Nanobody substitutions at a bacterial histidine phosphatase family protein

This site on a bacterial histidine phosphatase family protein posed a problem of mixed chemistry. Its loops and helices set leucines and aromatic rings among acidic and basic side chains, so a binder had to cover nonpolar surface without leaving buried polar groups unpaired.

Target sequence: MSRTLYLLRHGQTRYNAELRLQGRCNSELTAKGEAQALAMGASLAKLLAEPADWTLYASPLGRARQTAERVCQQLGLDQARIVWDERLVELGMGEWESRRVPELLAAHPELDLEQPDWYLQAPEGESFQSIQGRALSWLQDERIAERAIVVSHGLFGAMLRGAYADLDYTTTWLQELPQDAFFKLSGGRIERIPC

Starting nanobody sequence: DVQLVESGGGLVQPGGSLRLSCAASGFTSSDYEMGWFRQAPGKEREFIGAIDWDTGAAYYAISERGRFTISRDNSKNTLYLQMNSLRPEDTAVYYCAADDFTSYSGIVLGFAIYWGQGTLVTVSS

In silico complex, binder last:
């Protein structure tokens, strides 16, 4: 398949700045997050000869919506054409959603942030099997355009990159989750693009 | 330009105490999670702990809970590491690091954006 994907994480949100886990709950982009979204769009505008040939897919969660709208603005694309896909939402974090990480560590002395998959311990949270399955389902969906821009989240983005490059479990979880860079996925390779 | 400068390292006897400082400049520390790492000769760099600058709440590597305390002074834009009951195995170069909240595990996994040059702590044998 000669599909080319640009994979973007949403800009910084209020909960990011407050060290709160989000998952399926939402908080709005900060002023910094809006600037990050605009910078990603501007960077894409320099890379894409014909932005109109690209289809933008996005998570329907509000922070991804806000980011996708800013990207569309920079690309001169009609935001009404954004394709919303529920498979692109963040890892569900259940009872830990909206909780501050320092508070979770105080309440759970056994919790070890050096274990990179610690998010999976959230009560009522999404399983690895589920998030990996969503990533595979999206990648294998023949309806997805050959030229796609994807606006999603940190952990889902890591799962999508891991599935795309056939990374093992540990390597998948050890990936960075930047908000000042995005990734180009093509030819079986992943290229990091700084903004 | 962001700069992190560690100081306070030196030679100390086993059982002693030492306080390291990390002076931050070129940014507002409240925009960053800050933390401490160390690297003993021939070993990989290891996480000690980090602090939420706004609240002053610190958290630590499981192996380091008990002897080390992380704190900060907003007026001096300075992060501290208080080390007590030092042992020869604490001999290492100690690094201050900062990350801009891109990931809750980012600084713990060593994805910090800024690093200091390090300060050597030697616990005499």
């Amino acid at each position: 398949m000669s599909r080319t994907l640009y994979l973007l994480r949403h800009g910084q949100t209020r909960y990011n700045a407050e060290l709160r886990l989000q998952g399926r709950c939402n908080s709005e982009l900060t002023a910094k997050g809006e600037a990050q979204a605009l910078a990603m769009g501007a960077s894409l505008a320099k890379l894409l000869a014909e932005p109109a040939d690209w289809t933008l897919y996005a998570s329907p969660l509000g922070r991804a919506r806000q980011t996708a709208e800013r990207v569309c603005q920079q690309l001169g694309l009609d935001q009404a054409r954004i394709v919303w896909d529920e498979r692109l939402v963040e890892l569900g974090m259940g009872e830990w959603e909206s909780r501050r990480v320092p508070e979770l560590l105080a309440a759970h002395p056994e919790l070890d942030l050096e274990q990179p998959d610690w998010y999976l311990q959230a009560p009522e949270g999404e399983s690895f099997q589920s998030i990996q399955g969503r990533a595979l389902s999206w990648l294998q969906d023949e309806r997805i355009a050959e030229r796609a821009i994807v606006v999603s989240h940190g952990l889902f983005g890591a799962m999508l990159r891991g599935a795309y490059a056939d990374l093992d479990y540990t390597t998948t979880w050890l990936q960075e989750l930047p908000q000042d860079a995005f990734f180009k996925l093509s030819g079986g390779r992943i290229e990091r693009i700084p903004c | 330009d962001v700069q992190l400068v560690e100081s306070g390292g030196g030679l100390v006897q086993p059982g002693g105490s030492l306080r390291l400082s990390c002076a931050a400049s070129g940014f507002t520390s409240s925009d960053y999670e800050m933390g401490w790492f160390r690297q003993a000769p021939g070993k990989e760099r290891e996480f000690i702990g980090a602090i939420d600058w706004d609240t002053g709440a610190a958290y630590y590597a499981i192996s380091e809970r008990g002897r080390f305390t992380i704190s900060r002074d907003n007026s001096k834009n300075t992060l501290y590491l208080q080390m007590n009951s030092l042992r020869p195995e604490d001999t290492a170069v100690y690094y201050c690091a900062a990350d801009d909240f891109t990931s809750y595990s980012g600084i713990v996994l060593g994805f910090a954006i800024y690093w200091g040059q390090g300060t050597l702590v030697t616990v005499s044998s």

All structures and binding outcomes here were computed rather than measured. Residues are numbered sequentially along each chain, not by an antibody scheme. The starting nanobody, which was the first working design, met the target mainly through CDR3, with help from CDR2 and the framework.

1. The first trial combined F101P and L109R in CDR3, where Phe101 had rested on target Leu19 and Leu109 on target Leu174. The variant was predicted to bind more tightly and became the working design. Pro101 met target Ala17, while Arg109 kept the Leu174 contact and hydrogen-bonded to the target backbone at Gln115, Pro116 and Trp173. Arginine's long stem and polar tip plausibly suited this surface, though neither substitution was tested alone.

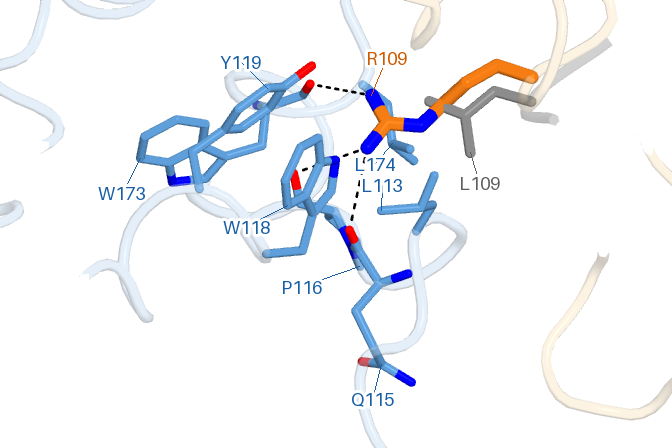
L109R, with the old side chain in gray, the new one in orange, and target residues including Gln115, Pro116, Trp173 and Leu174 in blue. The close-ups each come from a single predicted structure, whose polar contacts are dashed; only those that persist from model to model count as bonds in the text.

2. T102D replaced a CDR3 threonine whose backbone had hydrogen-bonded to target Arg9 and Asn16. The binder was now expected to bind more readily, and the substitution was kept. Asp102 formed a salt bridge with Arg9, suggesting that charge pairing was worth more here than the earlier backbone bonds.

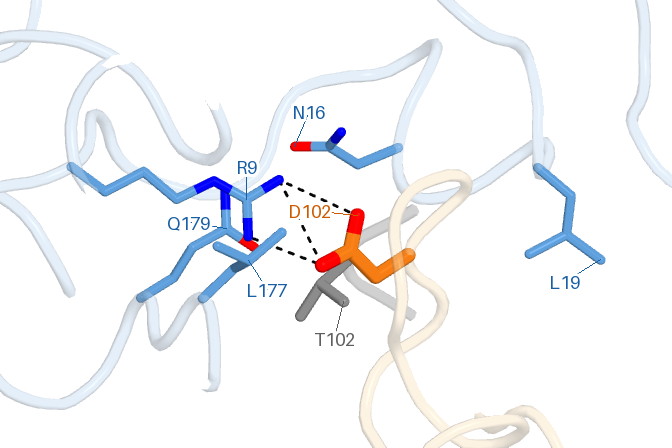
T102D with target Arg9, Asn16 and Leu19.

3. S103H changed a CDR3 serine that had lain against target Leu19, Arg20 and Leu21 and hydrogen-bonded to the Arg20 backbone. It impaired predicted binding and was dropped. His103 bonded to target Asn16, but neighbouring binder Tyr104 lost its bonds to the target backbone at Gln22 and Gly23. The larger side chain may have displaced the loop.

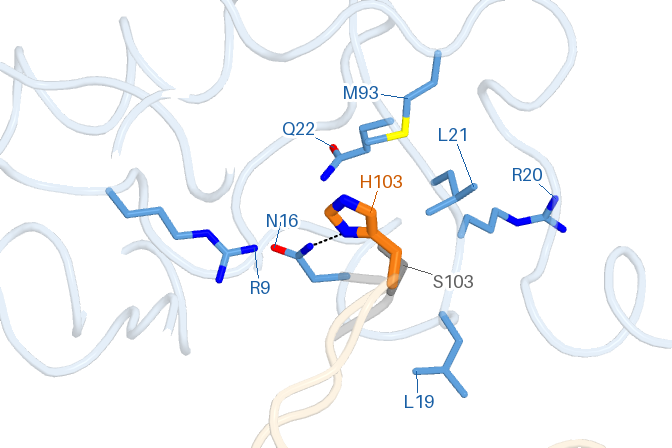
S103H with target Asn16, Leu19, Arg20 and Leu21.

4. I113K altered a CDR3 isoleucine that had made no lasting contact with the target. Modelled binding was tighter, and the lysine was carried forward. Lys113 reached target Asp180 in a salt bridge, probably giving an idle position a useful electrostatic role, even though binder Asp100 now also sat near that acid.

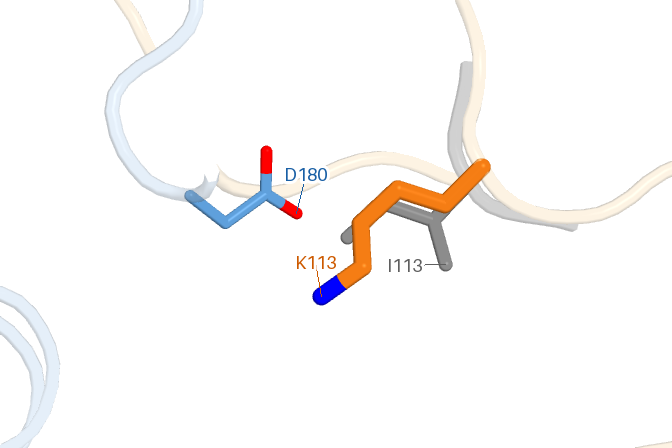
I113K with target Asp180.

5. F111I exchanged the CDR3 ring that had covered target Gln175 and Glu176. The binder was predicted to bind less readily, so Phe111 stayed. Ile111 only grazed Glu176, and binder Arg109 lost bonds to the target backbone. A shorter, branched side chain apparently could not replace the broad aromatic face.

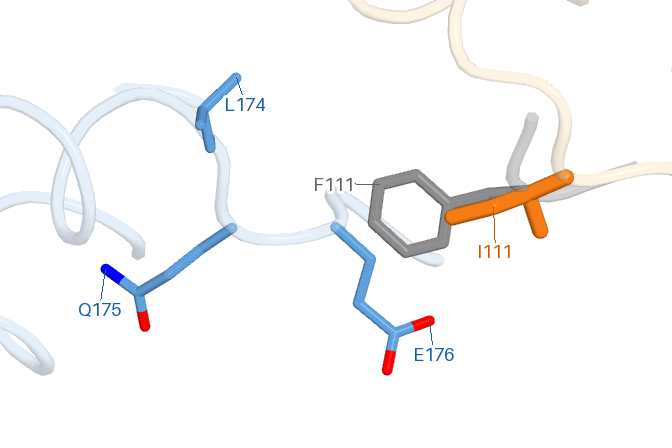
F111I with target Leu174, Gln175 and Glu176.

6. T55Q in CDR2 came with Y104H in CDR3. Thr55 had brushed target Arg100, while Tyr104 had nestled among target Leu21, Glu90, Tyr119 and Leu155 and bonded to the backbone of Gln22 and Gly23. Together they impaired computed binding, and neither was kept. Gln55 gained a hydrogen bond to Arg100, but His104 lacked the Gly23 bond and the packing against Tyr119 and Leu155. The smaller ring may have underfilled the pocket, although its effect was not isolated.

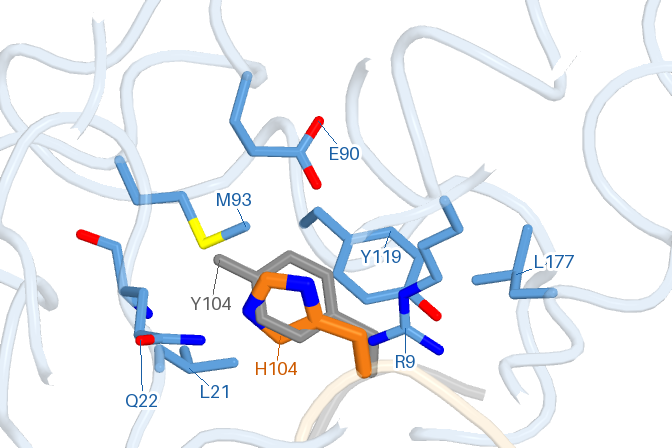
Y104H with target Leu21, Gln22, Glu90, Met93 and Tyr119.

7. D100Y replaced a CDR3 aspartate that had formed a salt bridge with target Lys32 while lying near the like charge of target Asp180. Predicted binding was about as tight as before, and the working design stood. Tyr100 lay against Lys32 and hydrogen-bonded to it. The new bond and the relief of repulsion may have offset the lost charge pairing.

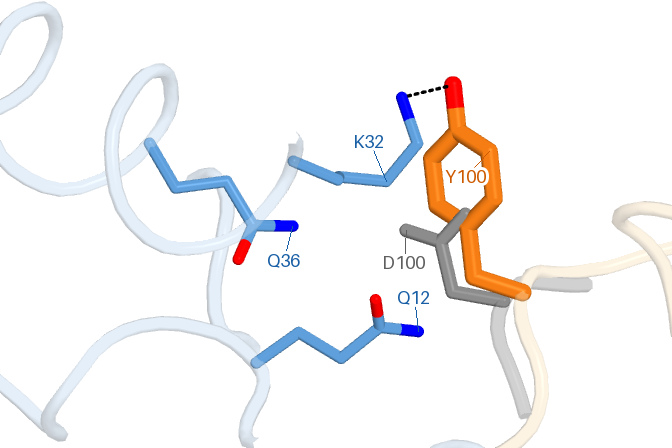
D100Y with target Gln12, Lys32 and Gln36.

8. T55P and S105I changed residues that had only skimmed target Arg100 and Tyr119, respectively. The binder was expected to bind much as before, and neither was adopted. Pro55 remained marginal, while Ile105 in CDR3 reached target Leu19, Val101 and Leu113. Binder Ser103 lost its packing against target Leu19 and Arg20, so gains and losses perhaps cancelled.

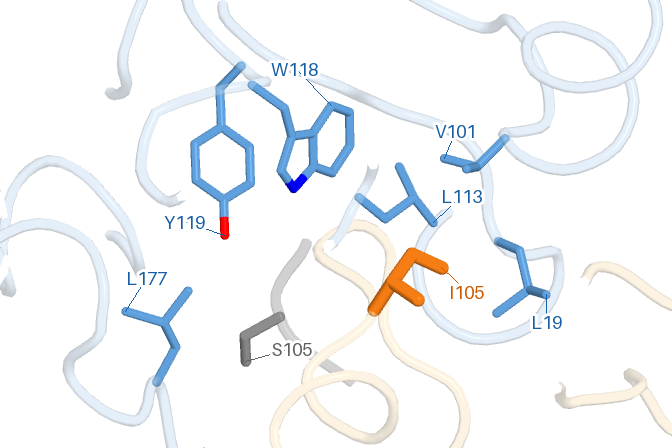
S105I with target Leu19, Val101, Leu113 and Tyr119.

9. S103F and F111Y altered the serine beside target Leu19, Arg20 and Leu21 and the ring over target Gln175 and Glu176. The pair impaired modelled binding and was set aside. Tyr111 kept its packing and added a bond to the backbone of target Leu174. Phe103 left Arg20 and Leu21 for target Val101, Leu113 and Trp118. Bulk at 103 was a plausible cause, but this trial could not separate the two.

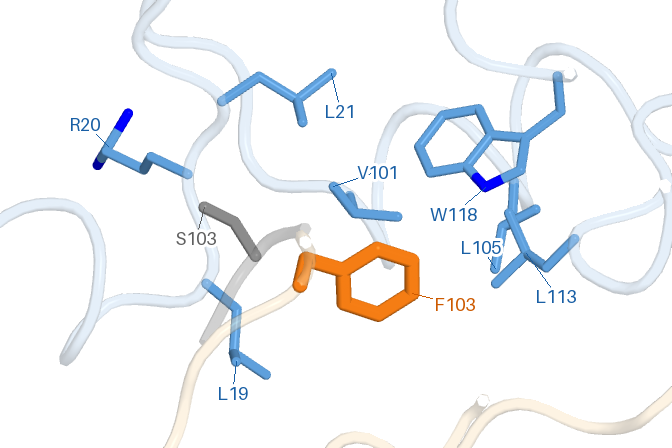
S103F with target Leu19, Arg20, Val101, Leu113 and Trp118.

10. D52L replaced a CDR2 aspartate that had touched target Leu19 and formed a salt bridge with target Arg100. The variant was predicted to bind more tightly and became the working design. Leu52 lay against target Glu18 and Leu19, and Asp31 in the binder's CDR1 gained a hydrogen bond to target Gln12 and a salt bridge with target Lys32. Nonpolar packing and the engagement of CDR1 seemingly outweighed the lost bridge.

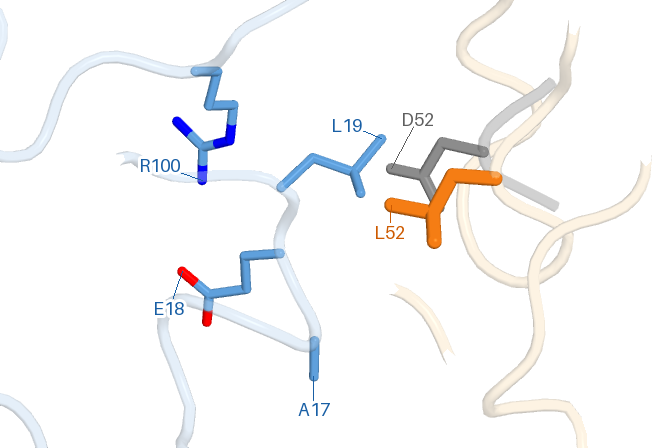
D52L with target Glu18, Leu19 and Arg100.

11. D100Y was tried on the new working design, where Asp100 still paired with target Lys32 and lay near target Asp180. The binder was now computed to bind less readily, so the aspartate stayed. Tyr100 touched Lys32 without a hydrogen bond, and binder Asp31 lost its bonds to target Gln12 and Lys32. Those bonds had not been there to lose in trial 7, which may explain the different outcome.

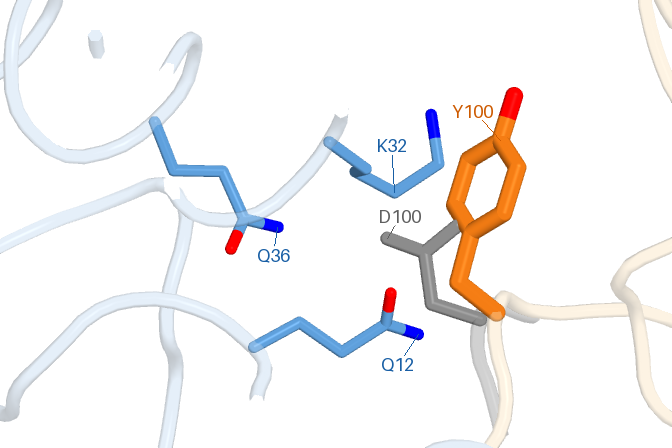
D100Y beside target Gln12, Lys32 and Gln36.

12. L52Y put an aromatic ring where leucine had met target Glu18 and Leu19. It greatly impaired predicted binding and was dropped. Tyr52 kept Leu19 but traded Glu18 for target Pro102, and binder Asp31 lost its bonds to the target. The ring was probably too large for the seating that leucine allowed.

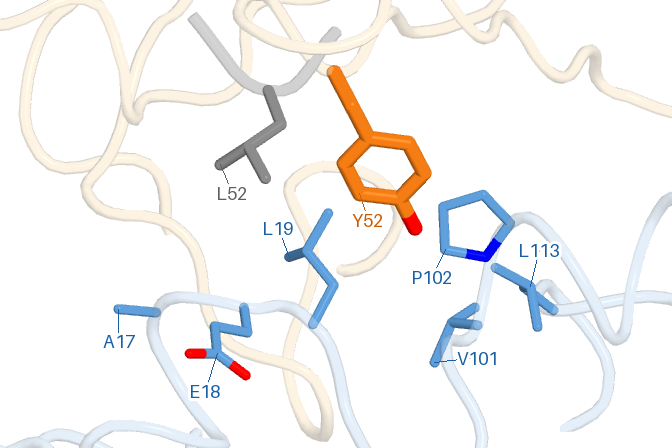
L52Y with target Glu18, Leu19 and Pro102.

13. S103R lengthened the residue that had bonded to the backbone of target Arg20. Modelled binding was far looser, and serine was retained. Arg103 still touched target Leu19, Arg20 and Leu21 but lacked that bond, and binder Ser105 lost its bond to target Trp118. Bulk, together with positive charge near a target arginine, was a likely cause.

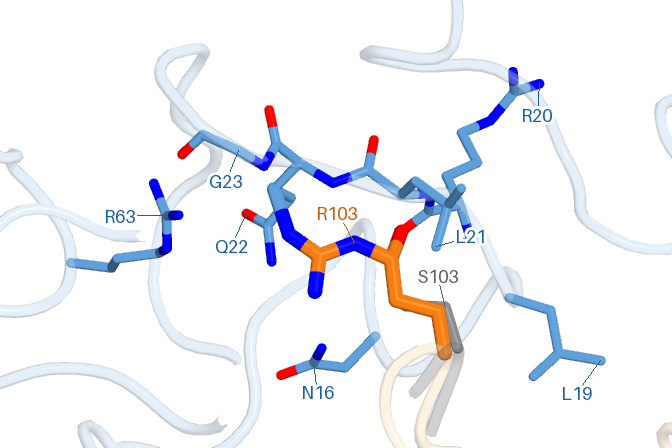
S103R with target Leu19, Arg20, Leu21 and Arg63.

14. S103D put an acid in place of the same serine, against target Leu19, Arg20 and Leu21. The binder was expected to bind about as readily as before, and the working design was unchanged. Asp103 kept that packing and exchanged the Arg20 backbone bond for one to target Asn16. This suggested that a small polar side chain mattered more than serine's particular bond.

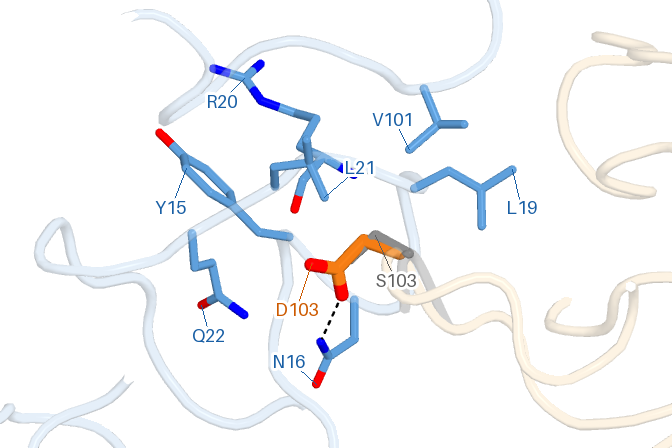
S103D with target Asn16, Leu19, Arg20 and Leu21.

15. V108F enlarged a CDR3 valine that had sat against target Leu113 and Glu114. It impaired computed binding and was not kept. Phe108 held Leu113 and traded Glu114 for target Trp118, while binder Asp31 and Glu33 lost contacts with target Gln12 and Leu19, respectively. Accommodating the ring may have shifted the binder at CDR1's expense.

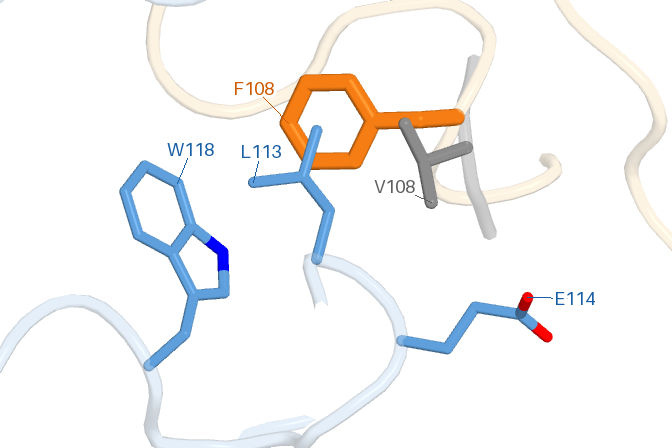
V108F with target Leu113, Glu114 and Trp118.

16. S103F, this time alone, replaced the serine lying along target Leu19, Arg20 and Leu21. The variant was predicted to bind more loosely and was set aside. Phe103 again turned toward target Val101, Leu113 and Trp118, giving up Arg20 and Leu21. The added nonpolar contact apparently did not repay that move, and the same substitution could have accounted for trial 9.

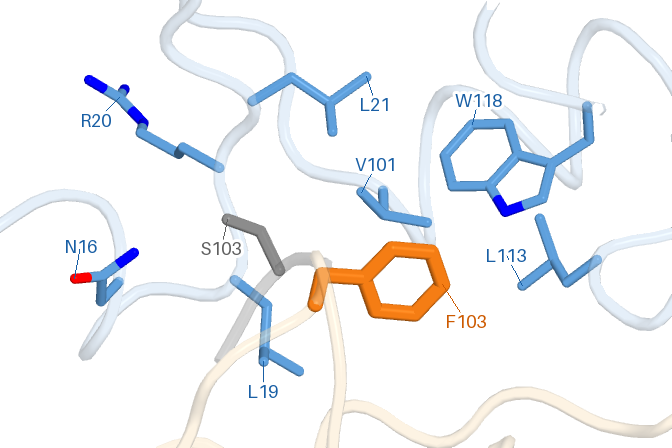
S103F with target Leu19, Arg20, Leu21, Val101 and Trp118.

The best design overall was that of trial 10, carrying D52L, F101P, T102D, L109R and I113K. It was predicted to bind far better than the start, with a confidently modelled interface.

Final sequence: DVQLVESGGGLVQPGGSLRLSCAASGFTSSDYEMGWFRQAPGKEREFIGAILWDTGAAYYAISERGRFTISRDNSKNTLYLQMNSLRPEDTAVYYCAADDPDSYSGIVRGFAKYWGQGTLVTVSS

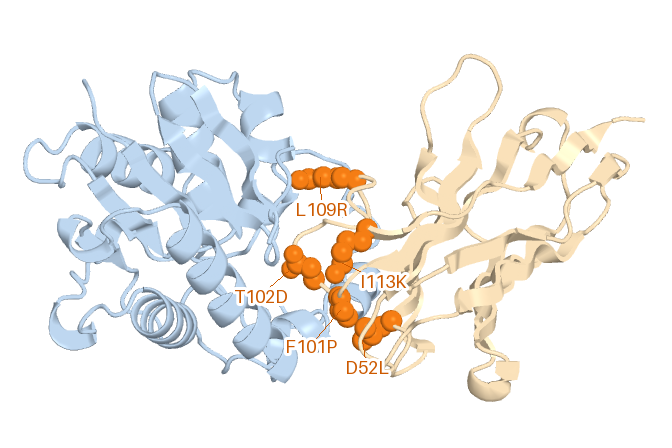
The whole final complex, with the target in pale blue, the binder in pale orange, and side chains that differ from the start as orange spheres.

The predictions favored a binder that answered the target's charges: Asp102 for target Arg9, Lys113 for target Asp180, and Asp31 and Asp100 for target Lys32. They also favored a medium-sized aliphatic residue at binder position 52 against target Glu18 and Leu19, and an aromatic face at 111 over target Gln175 and Glu176. Position 103 suited a small polar residue, either serine or aspartate. Binder Pro101, the backbone-binding Arg109 and the pocket-filling Tyr104 belonged to the preferred interface too, though each was varied only alongside another substitution.

The predictions argued against large side chains at binder position 103, above all arginine, and against tyrosine at 52, phenylalanine at 108 and isoleucine at 111. Tyrosine at 100 was disfavored once Asp31 had engaged the target. New local contacts often came with losses elsewhere, so the models favored side chains that fitted the available space and left CDR1 and CDR3 seated.